Student: The target is the phosphocarrier protein from Thermodesulfobacteriota: MGLTALTDQVTEIEQEFVVPNKLGFHARVAAQIVKTASRFRSDVRLIKDETSVNGKSILDVLSLECPQGTTVKVITRGDDAEDALKAVAELFQSKFGES

The starting nanobody, numbered sequentially along its chain: QVQLQESGGGLVQAGGSLRLSCAASGSSISIYSAGWYRQAPGKQRELVAAISSDGRTKYANSVKGRFTISRDNAANTVYLQMNSLKPEDTAVYYCNVWGDGIDGEFVEYWGQGTQVTVSS

The predicted pose of the binder on its target:
């Protein structure tokens, strides 16, 4: 995916991450993801295998059940999709502030 | 400042029912979301059910239709009603609660767990 590929004036981009932290997507991490994603107008979706959930819903993120080592795809769609994806990527890079 | 204590576990025959309770002390949990997790020997802890502070619920697919999470804020307690139990439900069940604390920092509290054993 290049910098941006516009379809119907809407940007959609994606990136895969490996869940880096020992506890995976427990409530604190889910809350960080939701708070971060909710700063943006873009839709944010998290995908594990074929299950897709709303990245702006803490219960949905928890329900994805992502232990350490799980591969999760993040898809953002909207005017600020690039900024939203960058912000979420930073959470993975920092291991959500945990070991 | 919240302590959680699970109770209601035990040995039950397949097809039976149990009701787990998670009693909170120290502070009210009415502003927090709550969940039940379980962990079988040799497996990772998995979410069973969650309930938000505003009453929305989510369930693991393996328990939908059989388990019901609920809360009683006046009693400072979260419940898990488990019906039609199967041997695969055998695990230690943990309660937790989470949300934003008074100072705005995220908090998450865990109980010590209660054993549920379902015999065939």
């Amino acid at each position: 995916m290049g910098l941006t590929a516009l379809t119907d004036q809407v940007t959609e981009i994606e990136q895969e991450f490996v869940v880096p932290n020992k506890l995976g997507f427990h409530a604190r991490v889910a809350a960080q993801i939701v708070k971060t994603a909710s700063r943006f107008r873009s839709d944010v979706r998290l995908i594990k295998d074929e299950t897709s959930v709303n990245g702006k819903s803490i219960l949905d993120v928890l329900s994805l059940e992502c232990p350490q080592g799980t591969t999760v795809k993040v898809i953002t769609r909207g005017d600020d999709a690039e900024d939203a994806l960058k912000a979420v990527a930073e959470l993975f890079q920092s291991k959500f502030g945990e070991s | 400042q919240v302590q959680l204590q699970e109770s209601g576990g035990g040995l039950v025959q397949a097809g039976g029912s149990l009701r787990l309770s998670c009693a909170a002390s120290g502070s009210s949990i009415s502003i927090y979301s709550a969940g039940w997790y379980r962990q079988a020997p040799g497996k990772q802890r998995e979410l069973v059910a969650a309930i938000s502070s505003d009453g929305r619920t989510k369930y693991a697919n393996s328990v939908k239709g059989r388990f019901t999470i609920s809360r009683d804020n006046a009693a400072n307690t979260v419940y898990l009603q488990m019906n039609s139990l199967k041997p695969e439900d055998t695990a230690v069940y943990y309660c937790n609660v989470w949300g934003d604390g008074i100072d705005g920092e995220f908090v998450e509290y865990w109980g010590q767990g209660t054993q549920v054993t379902v015999s065939s």

All structures and binding effects here are predicted, not measured.

The first step combines G104V, F106Y and E108L. Is the variant predicted to bind more strongly than the start, or more weakly?

Tutor: Much more weakly. All three sit in CDR3. Originally, G104 grazes target K35, F106 rests against target A27, R28 and A31, and E108 hydrogen-bonds to target H26 and the backbone of A27. The variant has no reliable modelled placement, and this step cannot single out a cause.

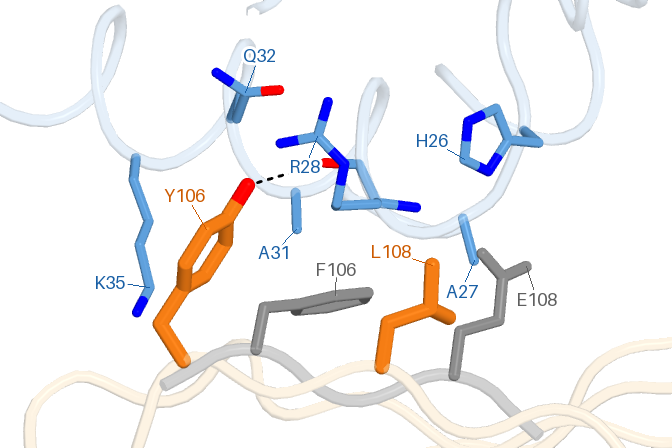
F106Y and E108L beside target H26, A27, R28 and A31, with old side chains gray, new ones orange and target residues blue. Only one of the repeated predictions is pictured each time, with dashes for its possible hydrogen bonds; the description keeps to bonds found in a majority of the models.

Student: Is the D100V variant a poorer binder in the model?

Tutor: Yes, far poorer. D100, in CDR3, forms a salt bridge with target K35. Valine has no charge to offer that lysine, which may explain why the complex becomes uncertain.

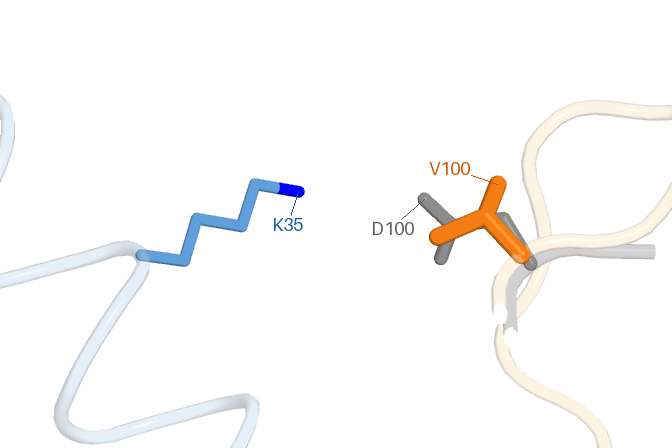
D100V beside target K35.

Student: What is the predicted verdict on A50V, K58V and F106L together: help, hindrance or neither?

Tutor: A large help, making this the best design so far. In CDR2, V50 lightly brushes target L59 and L62, where alanine reached only L59. V58 gives up lysine's salt bridge to target D60 but lies against L59 and S63. In CDR3, L106 keeps phenylalanine's partners. Elsewhere, framework L47 leaves target L62, and the D100 salt bridge is lost. Greasy side chains plausibly suit the target's leucines, but this step alone cannot divide the credit.

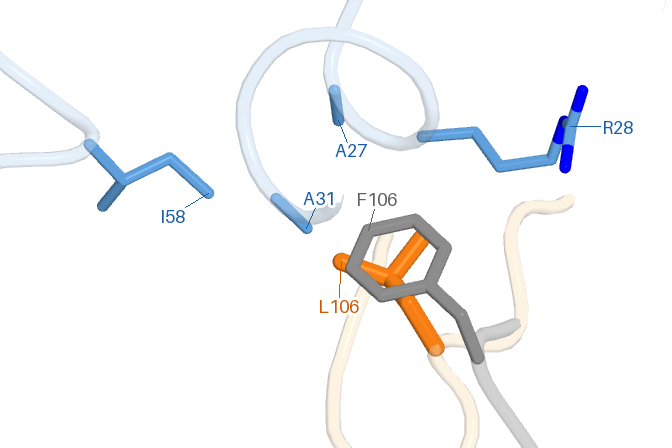
F106L beside target A27, R28, A31 and I58.

Student: With those three carried forward, does V58L give stronger or weaker predicted binding?

Tutor: Weaker. Leucine keeps target S63 but trades L59 for L62, and the binder's S52 also loses its contact with L59. The longer side chain seems to disturb the fit around that leucine.

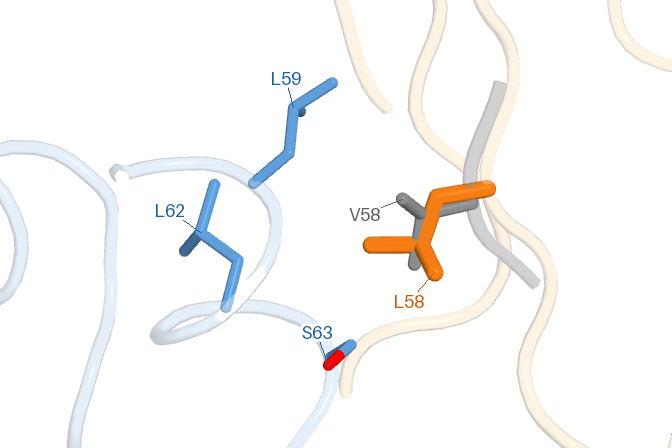
V58L beside target L59, L62 and S63.

Student: Is V58Q expected to bind more poorly than the best design so far?

Tutor: Yes, much more poorly. The model cannot settle on a binding arrangement. Glutamine's longer, polar side chain is probably a poor substitute for valine against target L59.

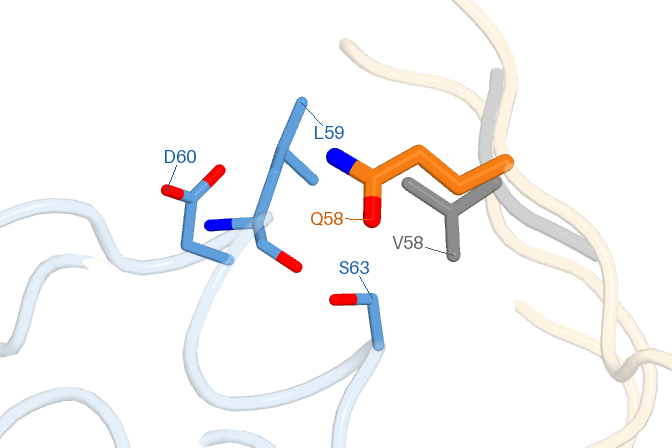
V58Q, overlaid on the earlier pose, beside target L59, D60 and S63.

Student: Would you expect S52V to help or hinder binding?

Tutor: The prediction is a hindrance. S52, in CDR2, sits against target L59, which valine only grazes. Binder Y37 gains a hydrogen bond to the target's A27 backbone, and the L47 and D100 contacts return. However, V58 loses target S63, L106 loses A27, and E108 loses its backbone bond to A27. The branched side chain may shift the whole binder.

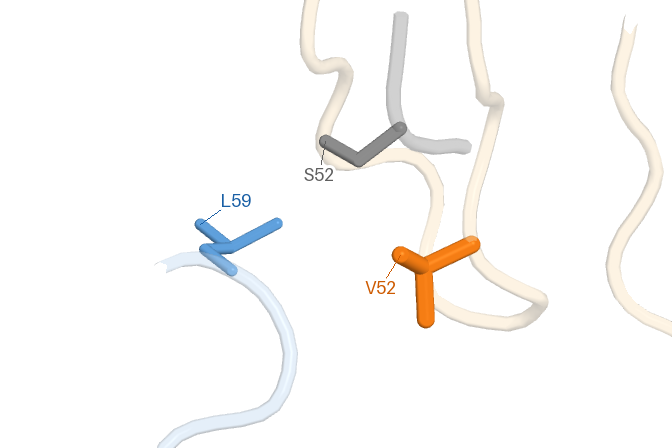
S52V beside target L59.

Student: Which describes V58E in the model, a stronger binder or a weaker one?

Tutor: A far weaker one, with no dependable pose. Glutamate would put a negative charge where valine meets target L59, close to the acidic D60. Both neighbours are likely to disfavor it.

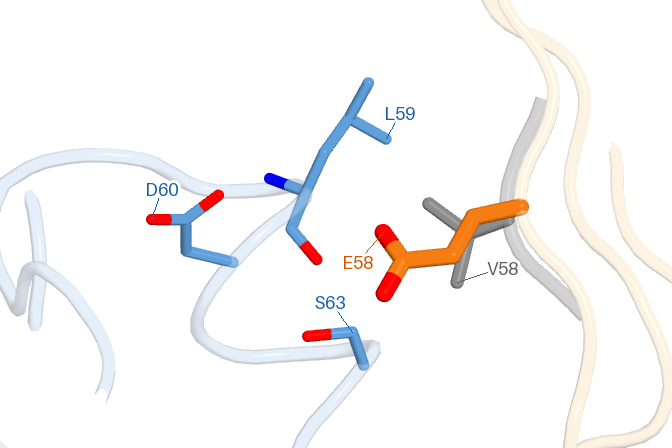
V58E, overlaid on the earlier pose, beside target L59, D60 and S63.

Student: Does E108L on its own make a poorer predicted binder?

Tutor: Yes, far poorer, and its placement is unclear. Leucine cannot make glutamate's hydrogen bonds to target H26 and the A27 backbone. A27 lies at the start of a helix, where exposed backbone NH groups welcome a carboxylate, so that pairing is probably an anchor.

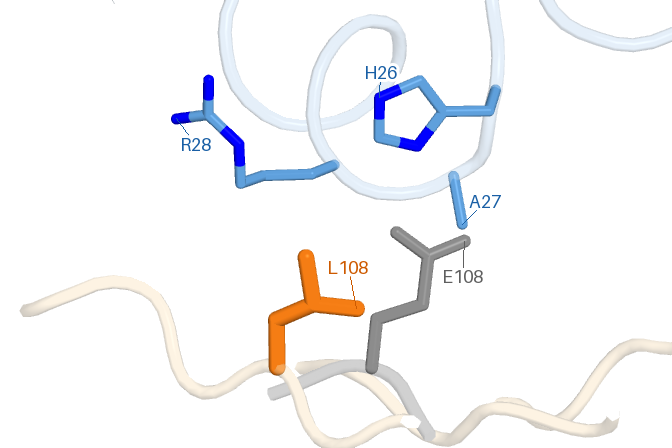
E108L beside target H26, A27 and R28.

Student: And your verdict on L106D?

Tutor: A large hindrance to predicted binding. Leucine covers target A27, R28 and A31, while aspartate yields no trustworthy complex. Despite the arginine's charge, this helical patch appears to want nonpolar cover.

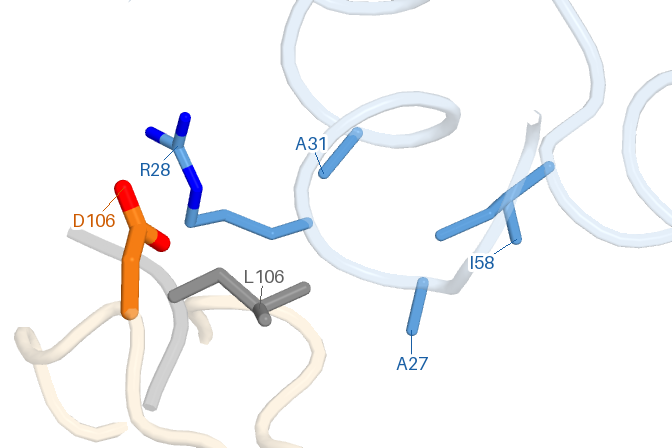
L106D, overlaid on the earlier pose, beside target A27, R28 and A31.

Student: Do S52R, E105I and E108Y together strengthen or weaken modelled binding?

Tutor: They weaken it greatly, leaving the pose unresolved. Arginine adds bulk and charge beside target L59, isoleucine replaces a CDR3 glutamate that only skims target K35, and tyrosine removes the carboxylate at H26 and A27. That last loss might suffice, but the effects cannot be separated.

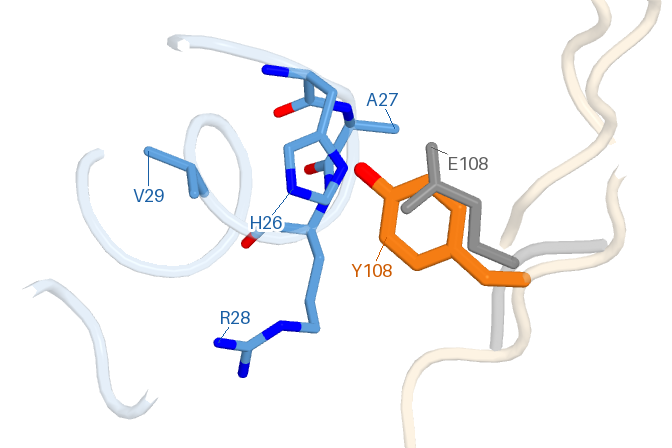
E108Y, overlaid on the earlier pose, beside target H26, A27 and R28.

Student: Is the E108T variant predicted to be a poorer binder?

Tutor: Yes, by a wide margin, and no convincing complex emerges. Threonine can hydrogen-bond, but it is short and uncharged. Reaching target H26 and the A27 backbone seems to take more than polarity.

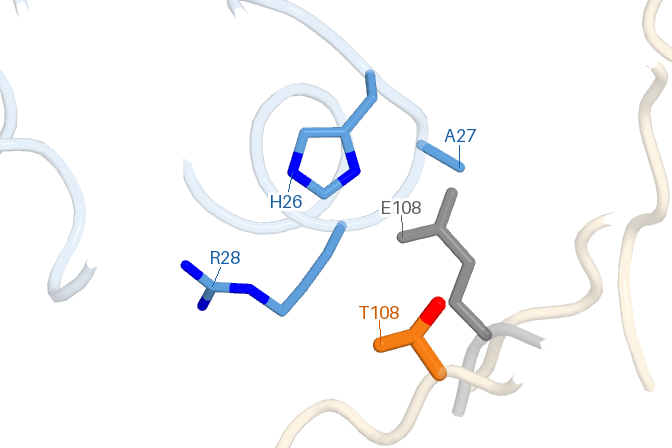
E108T beside target H26, A27 and R28.

Student: Is V50R a help, a hindrance or neither?

Tutor: A large hindrance, according to the prediction. Valine only lightly touches target L59 and L62, yet with arginine the binder finds no clear position. Even a light contact may leave no room for a long, charged side chain.

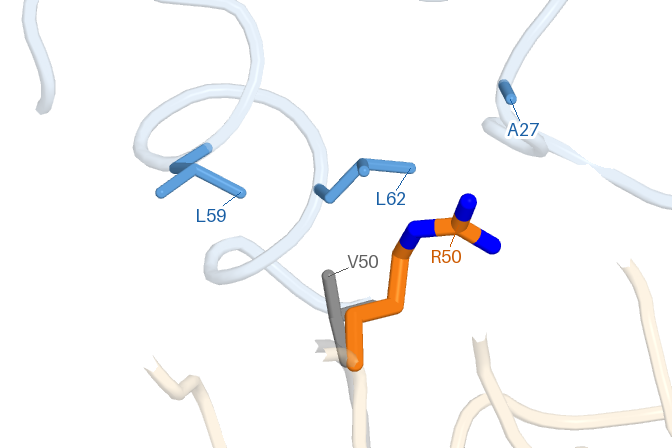
V50R, overlaid on the earlier pose, beside target L59 and L62.

Student: Should we expect stronger or weaker binding from S52H?

Tutor: Much weaker, and the modelled arrangement is unreliable. Serine fits against target L59, where a histidine ring may simply be too large.

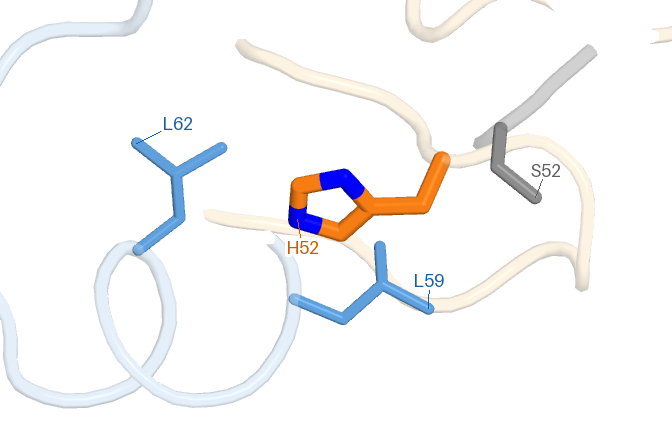
S52H beside target L59 and L62.

Student: Does V58S bind more poorly in the model?

Tutor: Yes, far more poorly, without a well-defined pose. Serine is compact but lacks the methyl groups valine sets against target L59 and S63. Small size alone is apparently not enough here.

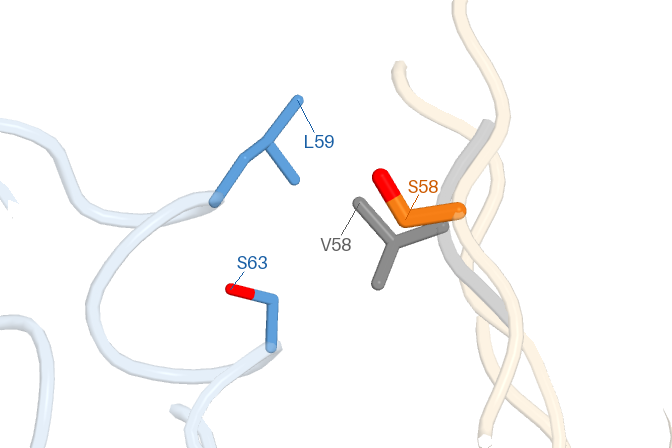
V58S, overlaid on the earlier pose, beside target L59 and S63.

Student: What is the predicted verdict on V58K, which restores the starting residue?

Tutor: A large hindrance. Lysine touches target L59 and S63 and regains the salt bridge to D60. Binder V50 moves closer to L59, while S52 loses it. The contacts alone don't explain the drop, though an exposed salt bridge often contributes little. This reversal does show that V58 matters to the earlier gain.

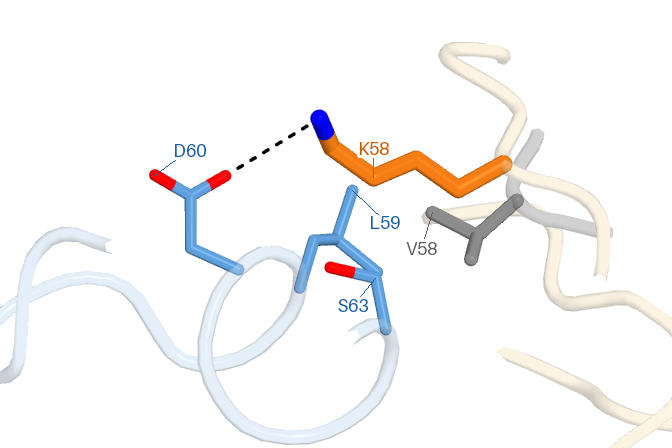
V58K beside target L59, D60 and S63.

Student: With V50L, S52P and L106Y, is the predicted binder stronger or weaker?

Tutor: Far weaker, and it cannot be placed with confidence. Leucine adds bulk near target L59 and L62, proline constrains the CDR2 backbone beside L59, and tyrosine brings a ring and hydroxyl to the target's A27, R28 and A31 patch. Any of them could be responsible.

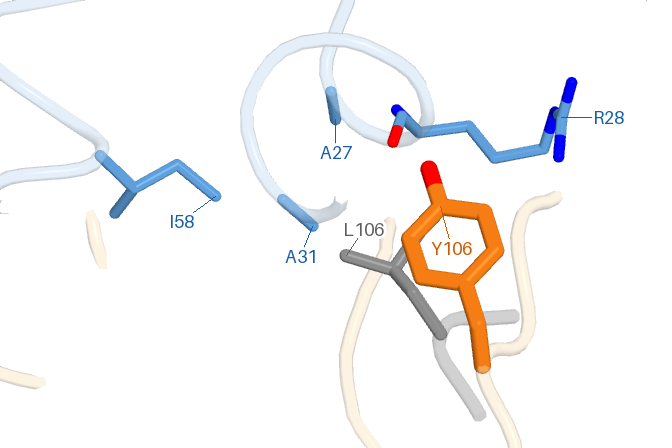
L106Y, overlaid on the earlier pose, beside target A27, R28 and A31.

Student: Is S52D expected to make a poorer binder?

Tutor: Yes, a much poorer one. Aspartate makes only glancing contact with target L59. Binder L47 and V50 settle against target L62 and L59 respectively, but E108 loses both its packing and its backbone bond at A27. A charge beside the leucine may tilt the binder away from that anchor.

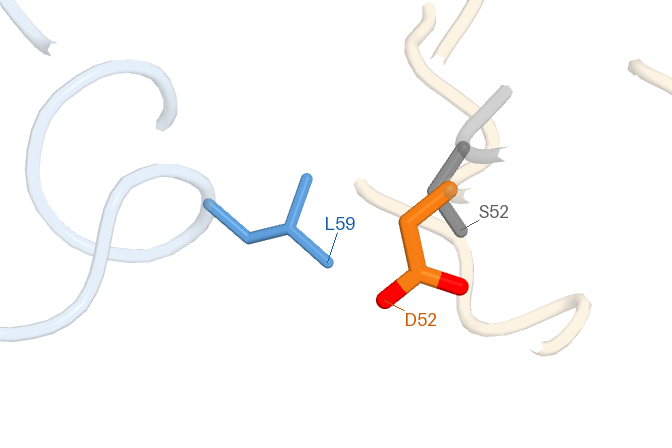
S52D beside target L59.

Student: And L106F, also a return to the starting residue: help, hindrance or neither?

Tutor: A predicted help, and it becomes the best design so far. Phenylalanine meets the same target residues as leucine, A27, R28 and A31, so the gain is not explained by new partners. Its broad ring may cover them better. This suggests the earlier triple replacement gained through its CDR2 changes, despite F106L.

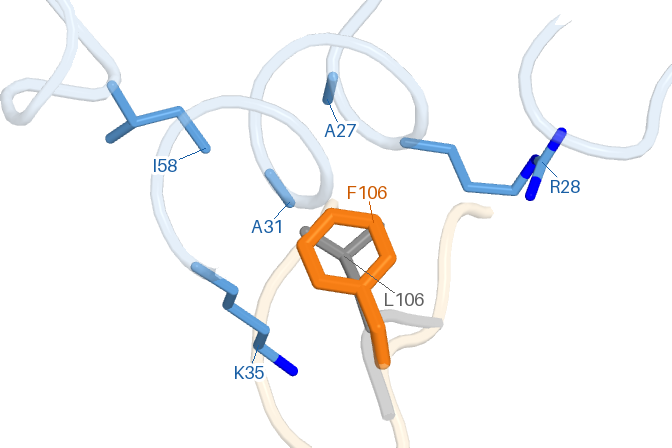
L106F beside target A27, R28, A31, K35 and I58.

Student: Keeping F106, do V58R, W98L and D100A give stronger or weaker predicted binding?

Tutor: Much weaker, with no credible pose. Arginine replaces the valine against target L59 and S63. Leucine shrinks the CDR3 tryptophan that spans target A27, I58 and L62. Alanine removes the salt bridge to target K35, which is present in the best design so far. Each could hurt, but their shares are unknown.

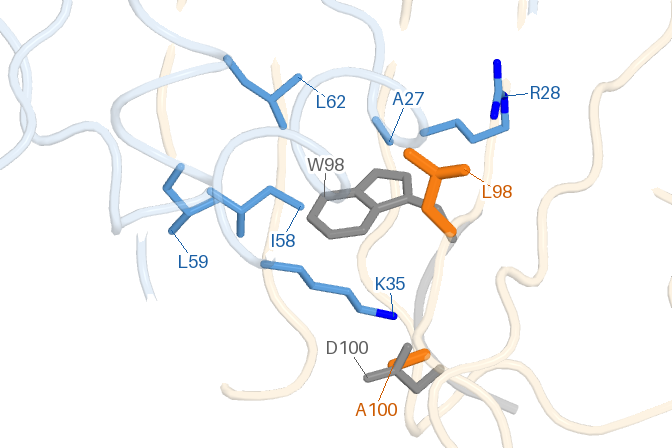
W98L and D100A, overlaid on the earlier pose, beside target A27, K35, I58 and L62.

Student: Which design comes out best overall?

Tutor: The one carrying just A50V and K58V. It is predicted to bind far better than the start, with a confidently modelled interface.

Its sequence is: QVQLQESGGGLVQAGGSLRLSCAASGSSISIYSAGWYRQAPGKQRELVAVISSDGRTVYANSVKGRFTISRDNAANTVYLQMNSLKPEDTAVYYCNVWGDGIDGEFVEYWGQGTQVTVSS

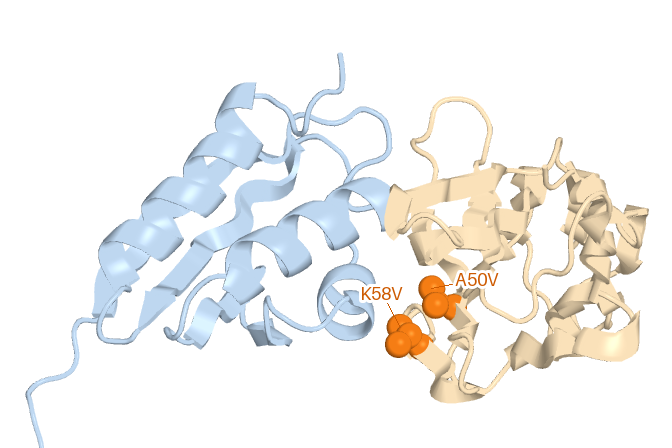
The final complex, with the target pale blue, the binder pale orange and side chains that differ from the start as orange spheres.

Student: So what does this target want from a binder?

Tutor: The predictions favor nonpolar cover on its helices, held in place by acidic side chains. In CDR3, that means glutamate at 108, hydrogen-bonding to target H26 and the backbone of A27 and R28, and aspartate at 100, facing target K35. Phenylalanine is preferred at 106, over target A27, R28 and A31. W98 spans target A27, I58 and L62, though it is never changed alone.

In CDR2, they favor compact residues around target L59: valine at 58, serine at 52 and valine at 50, whose own benefit is not isolated. Binder R56 also rests on L59, while framework Y37, Q44 and R45 meet target H26, Q68 and L23 respectively.

They disfavor removing the acids at 100 and 108, putting charge at 50, 52, 58 or 106, enlarging 52, and making 58 longer or polar, even when that brings a salt bridge to target D60.